User: A strand glycine offers its backbone for pairing at this site on a Methylobacteriaceae protein of unassigned function. How does my nanobody meet it?

Target: MIQENAASLMPTLRGRHLYADQGVRVGRVREVRVGQDGTTLLAIVARRRLLGGGEIGIPVSTLSQVGPVLTMRGTRDTIRAIPPL

Starting nanobody: AVQLQASGGGFVQPGGSLRLSCAASGFSLSVNSMGWFRQAPGKEREFVSAINSSGGRTYYADSVKGRFTISRDNSKNTVYLQMNSLRAEDTATYYCAALVVYTKDPSNEKIYYYWGQGTQVTVSS

Folding the sequences together gives this model.
């Protein structure tokens, strides 16, 4: 369901640590919100200061769970490049 | 596995038109913003166009604005780039790519994670 139905993950996302490629720790999910386009469900992530800080929006549909670990696709450079919300 | 397949490139005369397609498999395009980039030999890859997940917002590099139109058909899991009034300087390998993040500025290639193989566009007399 993380693949196509992000709503099933909403109750489990808040407060979780998010990881990217090769175990890069991205930050912690603060809340889930609908984006300004009115249709995109976003995990609002407090990005670690070392990766640029601020809050970033990650479409919930692009998140996955590997065992107990919440993950997204992204290298360290990709995560640093994301503009804050 | 996630794959993006770009197609529709070819040889065309100046002033001509081509329509590029980018079909996704392994995920639904309906949740991703998508972009087109191009790279000519000896040059850095550059942003061409992007479209958000709903199709309600589109973006264009200044060099293609008014000539190229990006669109999507989520029922076909495909994004298109209609290229009109082609010029020799549009000659390049064109790549489609998918964002895995939300942004109002999709022009930075570093935030795109999934990339298609390129399709060649050649504009010559």
């Amino acid at each position: 369901m993380i693949q196509e139905n992000a709503a099933s993950l909403m109750p489990t996302l808040r407060g979780r640590h998010l990881y990217a490629d090769q175990g890069v720790r991205v930050g912690r999910v603060r809340e889930v919100r609908v984006g300004q386009d009115g249709t995109t469900l976003l995990a609002i992530v407090a990005r670690r200061r070392l990766l640029g800080g601020g809050e970033i929006g990650i479409p919930v549909s692009t998140l996955s769970q590997v065992g107990p670990v919440l993950t997204m696709r992204g290298t360290r450079d990709t995560i640093r490049a994301i503009p804050p919300l | 596995a996630v794959q993006l397949q770009a197609s529709g490139g070819g040889f065309v005369q100046p002033g001509g038109s081509l329509r590029l397609s980018c079909a996704a498999s392994g995920f639904s395009l309906s949740v991703n913003s998508m972009g087109w980039f191009r790279q000519a030999p000896g040059k850095e890859r550059e942003f061409v166009s992007a479209i958000n997940s709903s199709g309600g917002r589109t973006y264009y590099a200044d060099s293609v604005k008014g000539r190229f139109t990006i669109s999507r058909d989520n029922s076909k899991n495909t994004v298109y780039l209609q290229m009109n009034s082609l010029r020799a300087e549009d000659t390049a390998t064109y790549y489609c790519a998918a964002l895995v993040v939300y942004t109002k500025d999709p022009s930075n290639e570093k935030i795109y994670y999934y990339w298609g193989q390129g399709t060649q566009v050649t504009v010559s007399s």

Reply: That glycine, G57, forms a backbone hydrogen bond with binder Y102 in CDR3, numbering each chain sequentially. CDR3 supplies most of the interface, while CDR1 reaches target S61. Every structure and effect on binding here is computed, not measured. The best design so far is the reference for each step.

User: In what direction, if any, would I111→W move binding?

Reply: Sharply downward, by prediction. In CDR3, I111 rests against target A81 and I82, whereas the tryptophan variant has no reliable placement. The indole is probably too bulky for this patch.

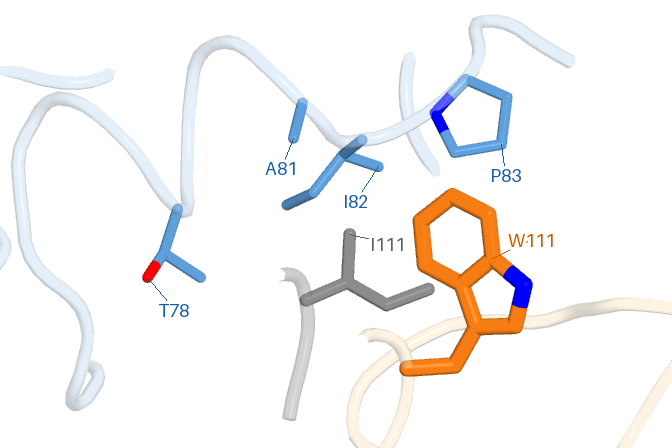
I111→W, with the old side chain gray, the new one orange, and target T78, A81, I82 and P83 blue. Throughout, dashed lines are the polar contacts of just the one model drawn; some don't hold up in repeat predictions, and the text doesn't count them.

User: Does Y102→N strengthen, weaken or preserve binding?

Reply: Weakens it greatly, by this estimate. The tyrosine lies against target L42, G57 and L85 and hydrogen bonds to the Q36 backbone. With asparagine, no dependable complex emerges, suggesting that a short amide cannot replace the ring.

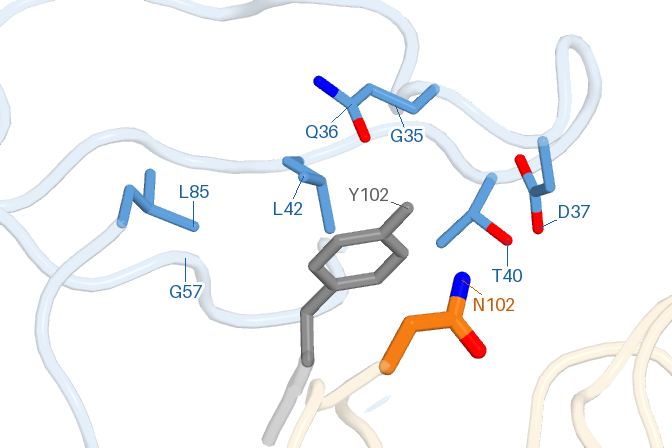
Y102→N overlaid on the reference pose, near target Q36, L42, G57 and L85.

User: Does Y113→G lose or gain affinity?

Reply: It is predicted to lose a great deal. Y113 in CDR3 hydrogen bonds to target D21 and nestles against D21, R73 and G74. Glycine removes the side chain and may loosen the loop, and the model cannot place this variant with confidence.

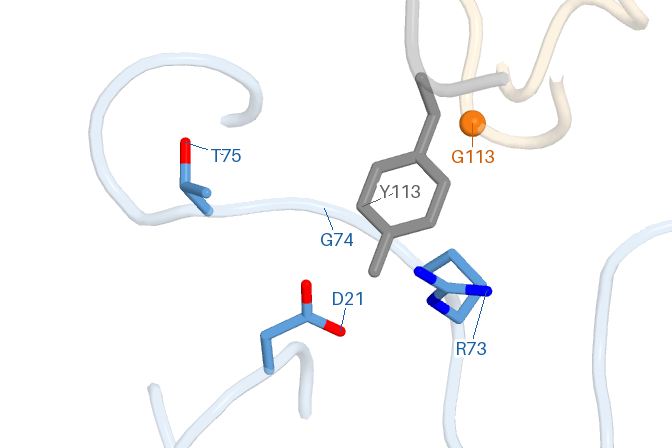
Y113→G beside target D21, R73, G74 and T75.

User: I'm thinking about N32→Y. Worth it?

Reply: Probably, yes; a gain in binding is predicted. In CDR1, N32 only grazes target T62, while tyrosine settles against it, plausibly through its longer reach and broad face. Binder Y102 also gains contact with target G35 and D37, including a hydrogen bond to the D37 backbone, though binder V100 loses its backbone bond to T62. This variant becomes the reference.

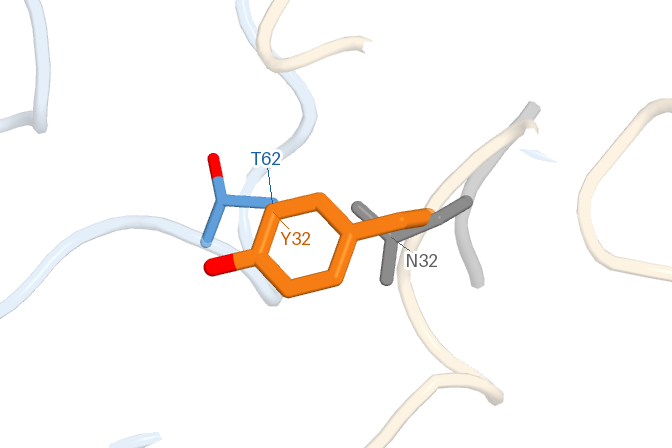
N32→Y beside target T62.

User: Is N108→F a gain or a loss, in your view?

Reply: Seemingly a loss, as modelled. N108 in CDR3 skims target A81, and phenylalanine reaches P83. Meanwhile binder Y102 picks up target L85 but loses G35 and its hydrogen bonds to the Q36 and D37 backbones. The added nonpolar contact may not repay that shift.

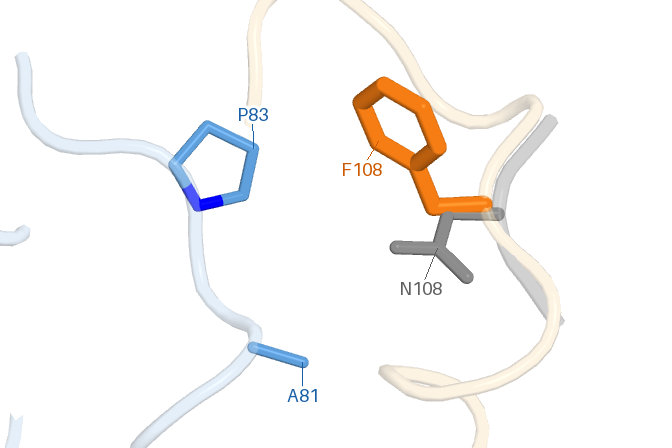
N108→F beside target A81 and P83.

User: Does N52→R outperform the reference?

Reply: No, predicted performance is on par. N52 in CDR2 hardly meets target D37; arginine forms a salt bridge with it, and binder S54 gains a hydrogen bond to target T40. The cost of desolvating the charges may cancel the benefit. The reference keeps N52.

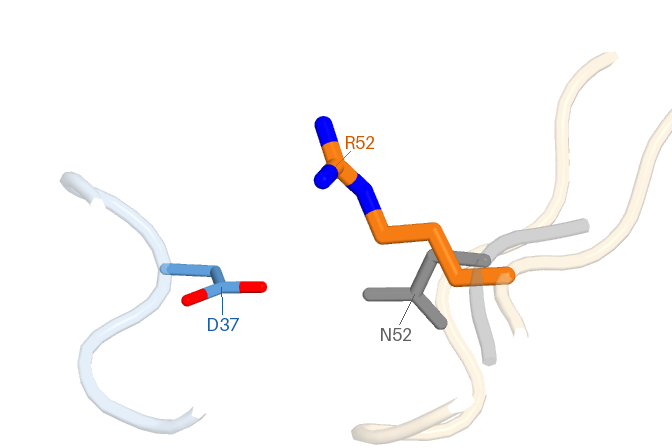
N52→R beside target D37.

User: Which way would V31→T move binding?

Reply: Downward, in the prediction. V31 in CDR1 leans on target S61 and T62, and threonine retains only S61. The shapes are similar, so this spot seems to prefer a methyl to a hydroxyl.

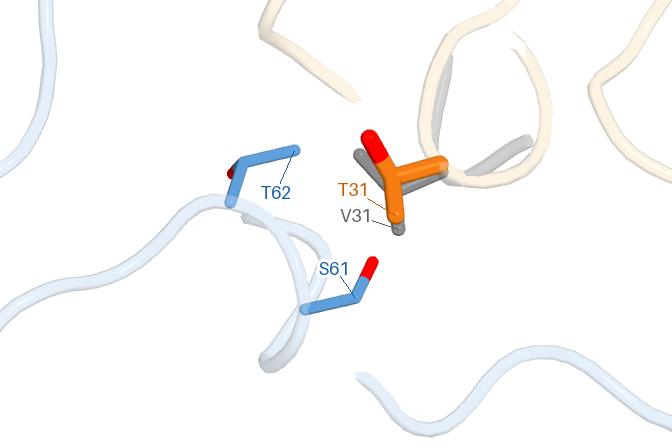
V31→T beside target S61 and T62.

User: What is your best estimate for T103→Y?

Reply: Binding is expected to weaken greatly. T103 in CDR3 just brushes target P83 in the reference, and tyrosine leaves the binding arrangement uncertain. A light contact need not mean spare room, and the ring may simply not fit.

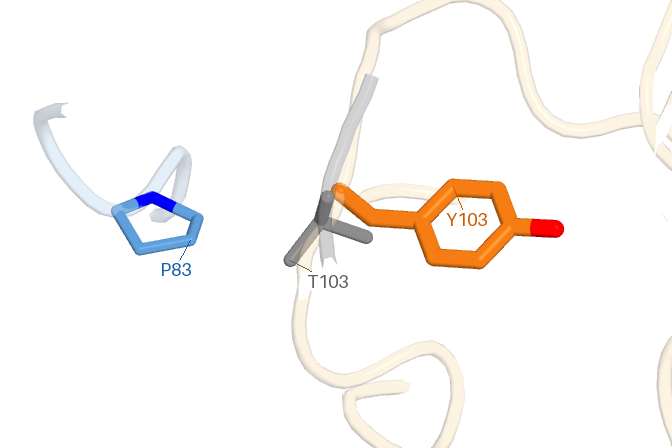
T103→Y beside target P83.

User: Does Y102→T gain or lose affinity against the reference?

Reply: It loses heavily, by computation. Y102 now spans target G35, D37, T40, L42 and G57, hydrogen bonding to the backbones of Q36, D37 and G57. Threonine yields no trustworthy pose and is presumably too short to cover that surface.

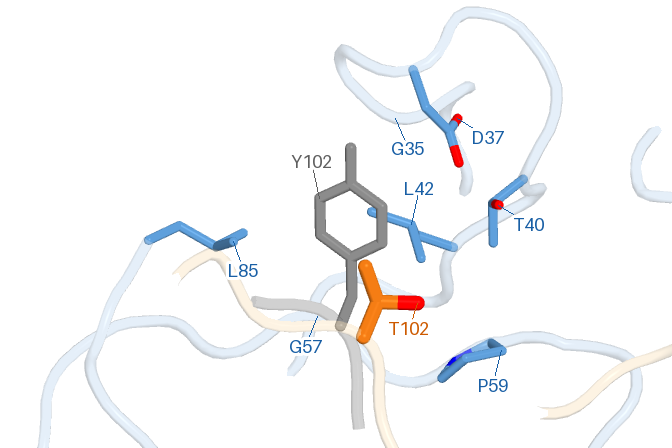
Y102→T overlaid on the reference pose, near target G35, D37, T40, L42 and G57.

User: Is I111→Y worth making?

Reply: Probably not; binding is predicted to fall. Tyrosine keeps target A81 but trades I82 for P83. Binder V101 also loses target I58, and binder Y102 loses its backbone pairing with G57. Together with the tryptophan result, this suggests that aromatic bulk here displaces CDR3.

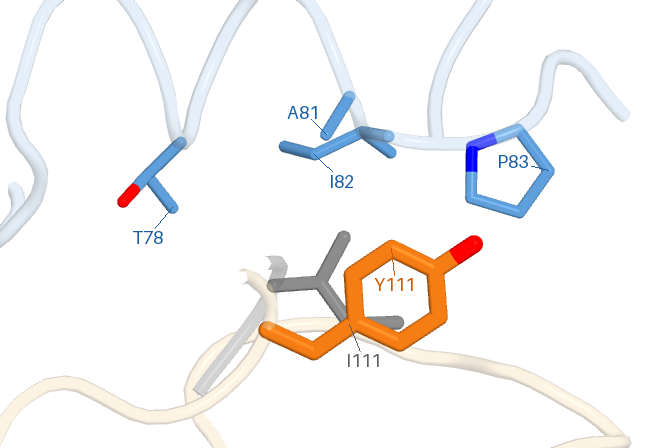
I111→Y beside target T78, A81, I82 and P83.

User: Would you call K104→R a gain or a loss?

Reply: Seemingly neither; the prediction is a wash. K104 in CDR3 hydrogen bonds to target Q36, which arginine scarcely contacts. Binder V100 gains target R73, while binder Y102 loses target G35. The lysine's bond may be worth little, or the changes may offset each other. K104 stays.

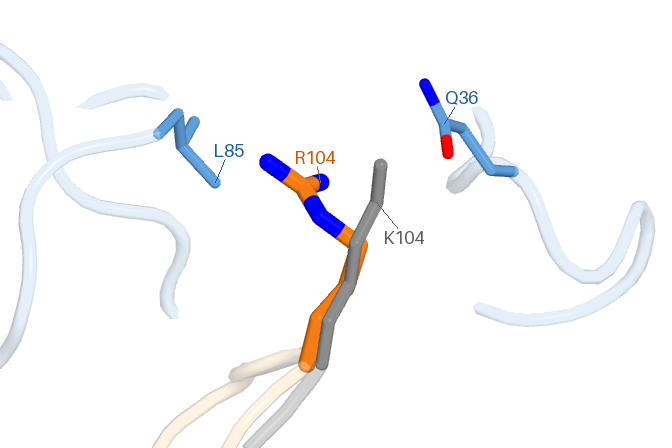
K104→R beside target Q36 and L85.

User: Is it fair to say that Y102→D outperforms the reference?

Reply: No, it is predicted to underperform badly. Where tyrosine lies across target L42 and G57 and bonds to the Q36 and D37 backbones, aspartate gives no convincing placement. It lacks the ring and would probably bring a charge against partly nonpolar surface.

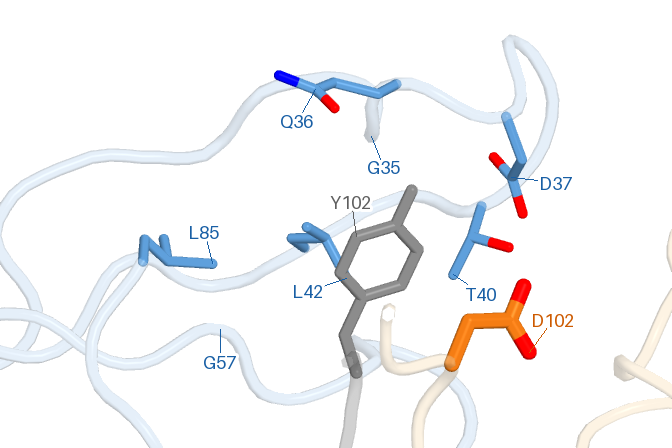
Y102→D overlaid on the reference pose, near target Q36, D37, L42 and G57.

User: In what direction does V101→A take binding?

Reply: Upward, as computed. V101 in CDR3 touches target I58 and I82, and alanine keeps only I82. Binder T103 and I111 now sit against target P83, while binder Y102 gains target L85 but gives up G35 and its bonds to the Q36 and D37 backbones. A smaller side chain may let the loop seat more comfortably. The substitution joins Y32 in the reference.

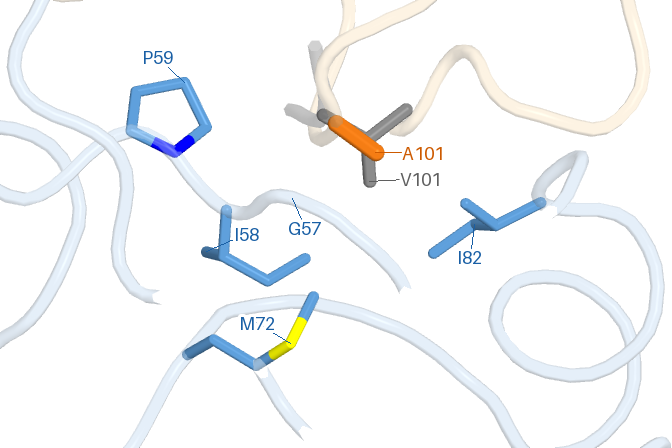
V101→A beside target G57, I58, P59, M72 and I82.

User: Would Y32→S strengthen, weaken or preserve binding?

Reply: Weaken it severely, by this estimate. Y32 rests on target T62, whereas serine makes no lasting contact. Binder V31 loses T62 too, and binder I111 loses target P83. As with the original asparagine, a small polar residue seems unable to cover this helical patch.

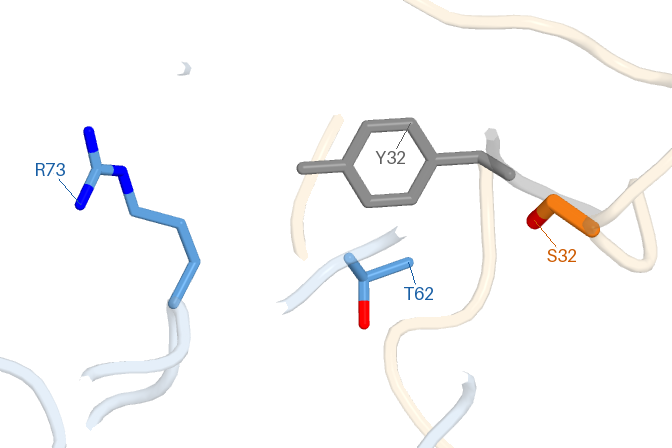
Y32→S beside target T62 and R73.

User: Does Y102→Q lose or gain affinity?

Reply: It loses much of its predicted affinity. Glutamine retains target L42 and G57, including the backbone pairing, and drops L85. Those contacts alone hardly explain so large a fall, but every replacement tried here points to a need for the tyrosine's broad, rigid ring.

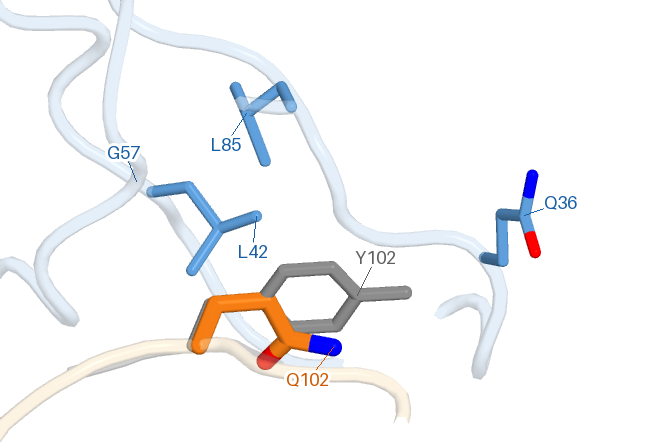
Y102→Q beside target Q36, L42, G57 and L85.

User: How about T103→V? Worth it?

Reply: Probably, yes; stronger binding is predicted. Both residues contact target P83, but valine swaps a hydroxyl for a methyl, which likely suits the proline ring without tyrosine's bulk. Binder Y102 regains target G35 and its bonds to the Q36 and D37 backbones, while ceasing to pack against G57 and L85. Binder I111 leaves P83. This becomes the reference.

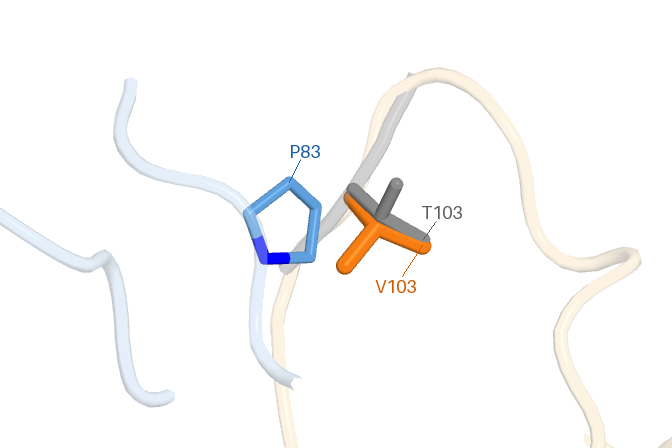
T103→V beside target P83.

User: Is K110→I a gain or a loss?

Reply: Seemingly a large loss, as modelled. K110 in CDR3 only skirts target T78 and A81, yet the isoleucine variant cannot be placed reliably. The contacts do not explain this; a branched, nonpolar side chain might alter the loop's shape.

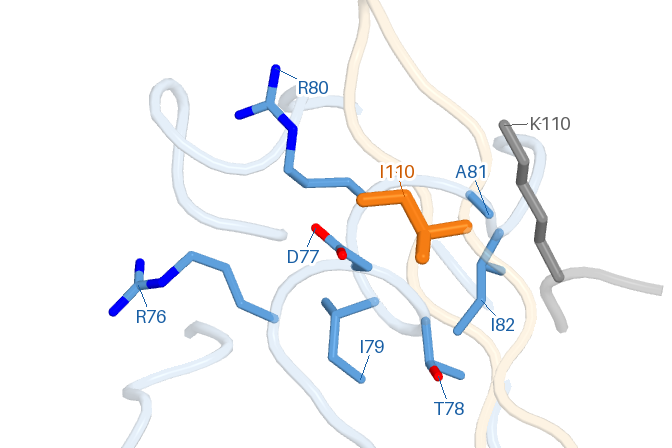
K110→I overlaid on the reference pose, near target residues R76 through I82.

User: Which design is best overall?

Reply: The one carrying N32→Y, V101→A and T103→V. It is predicted to bind far better than the start, with a confidently modelled interface.

Its sequence: AVQLQASGGGFVQPGGSLRLSCAASGFSLSVYSMGWFRQAPGKEREFVSAINSSGGRTYYADSVKGRFTISRDNSKNTVYLQMNSLRAEDTATYYCAALVAYVKDPSNEKIYYYWGQGTQVTVSS

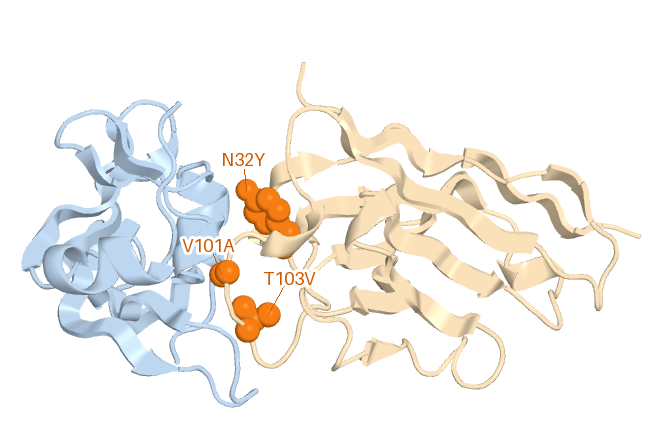
The final complex, with the target pale blue, the binder pale orange, and side chains that differ from the start as orange spheres.

User: What does this target want from a binder?

Reply: The predictions favor an interface carried by CDR3 tyrosines. Binder Y102 pairs with target G57 and covers L42 and the loop from G35 to D37, while binder Y113 meets target D21, R73 and G74. In CDR1, they favor a nonpolar V31 and an aromatic Y32 against the target helix at S61 and T62.

Along target A81 to P83, compact aliphatic side chains fare best: alanine at binder position 101, valine at 103 and isoleucine at 111. The predictions argue against aromatics at binder positions 103, 108 and 111, smaller replacements for the tyrosines at 32, 102 and 113, and isoleucine in place of K110. Arginine at binder position 52 or 104 brings no expected gain, even where it adds a salt bridge.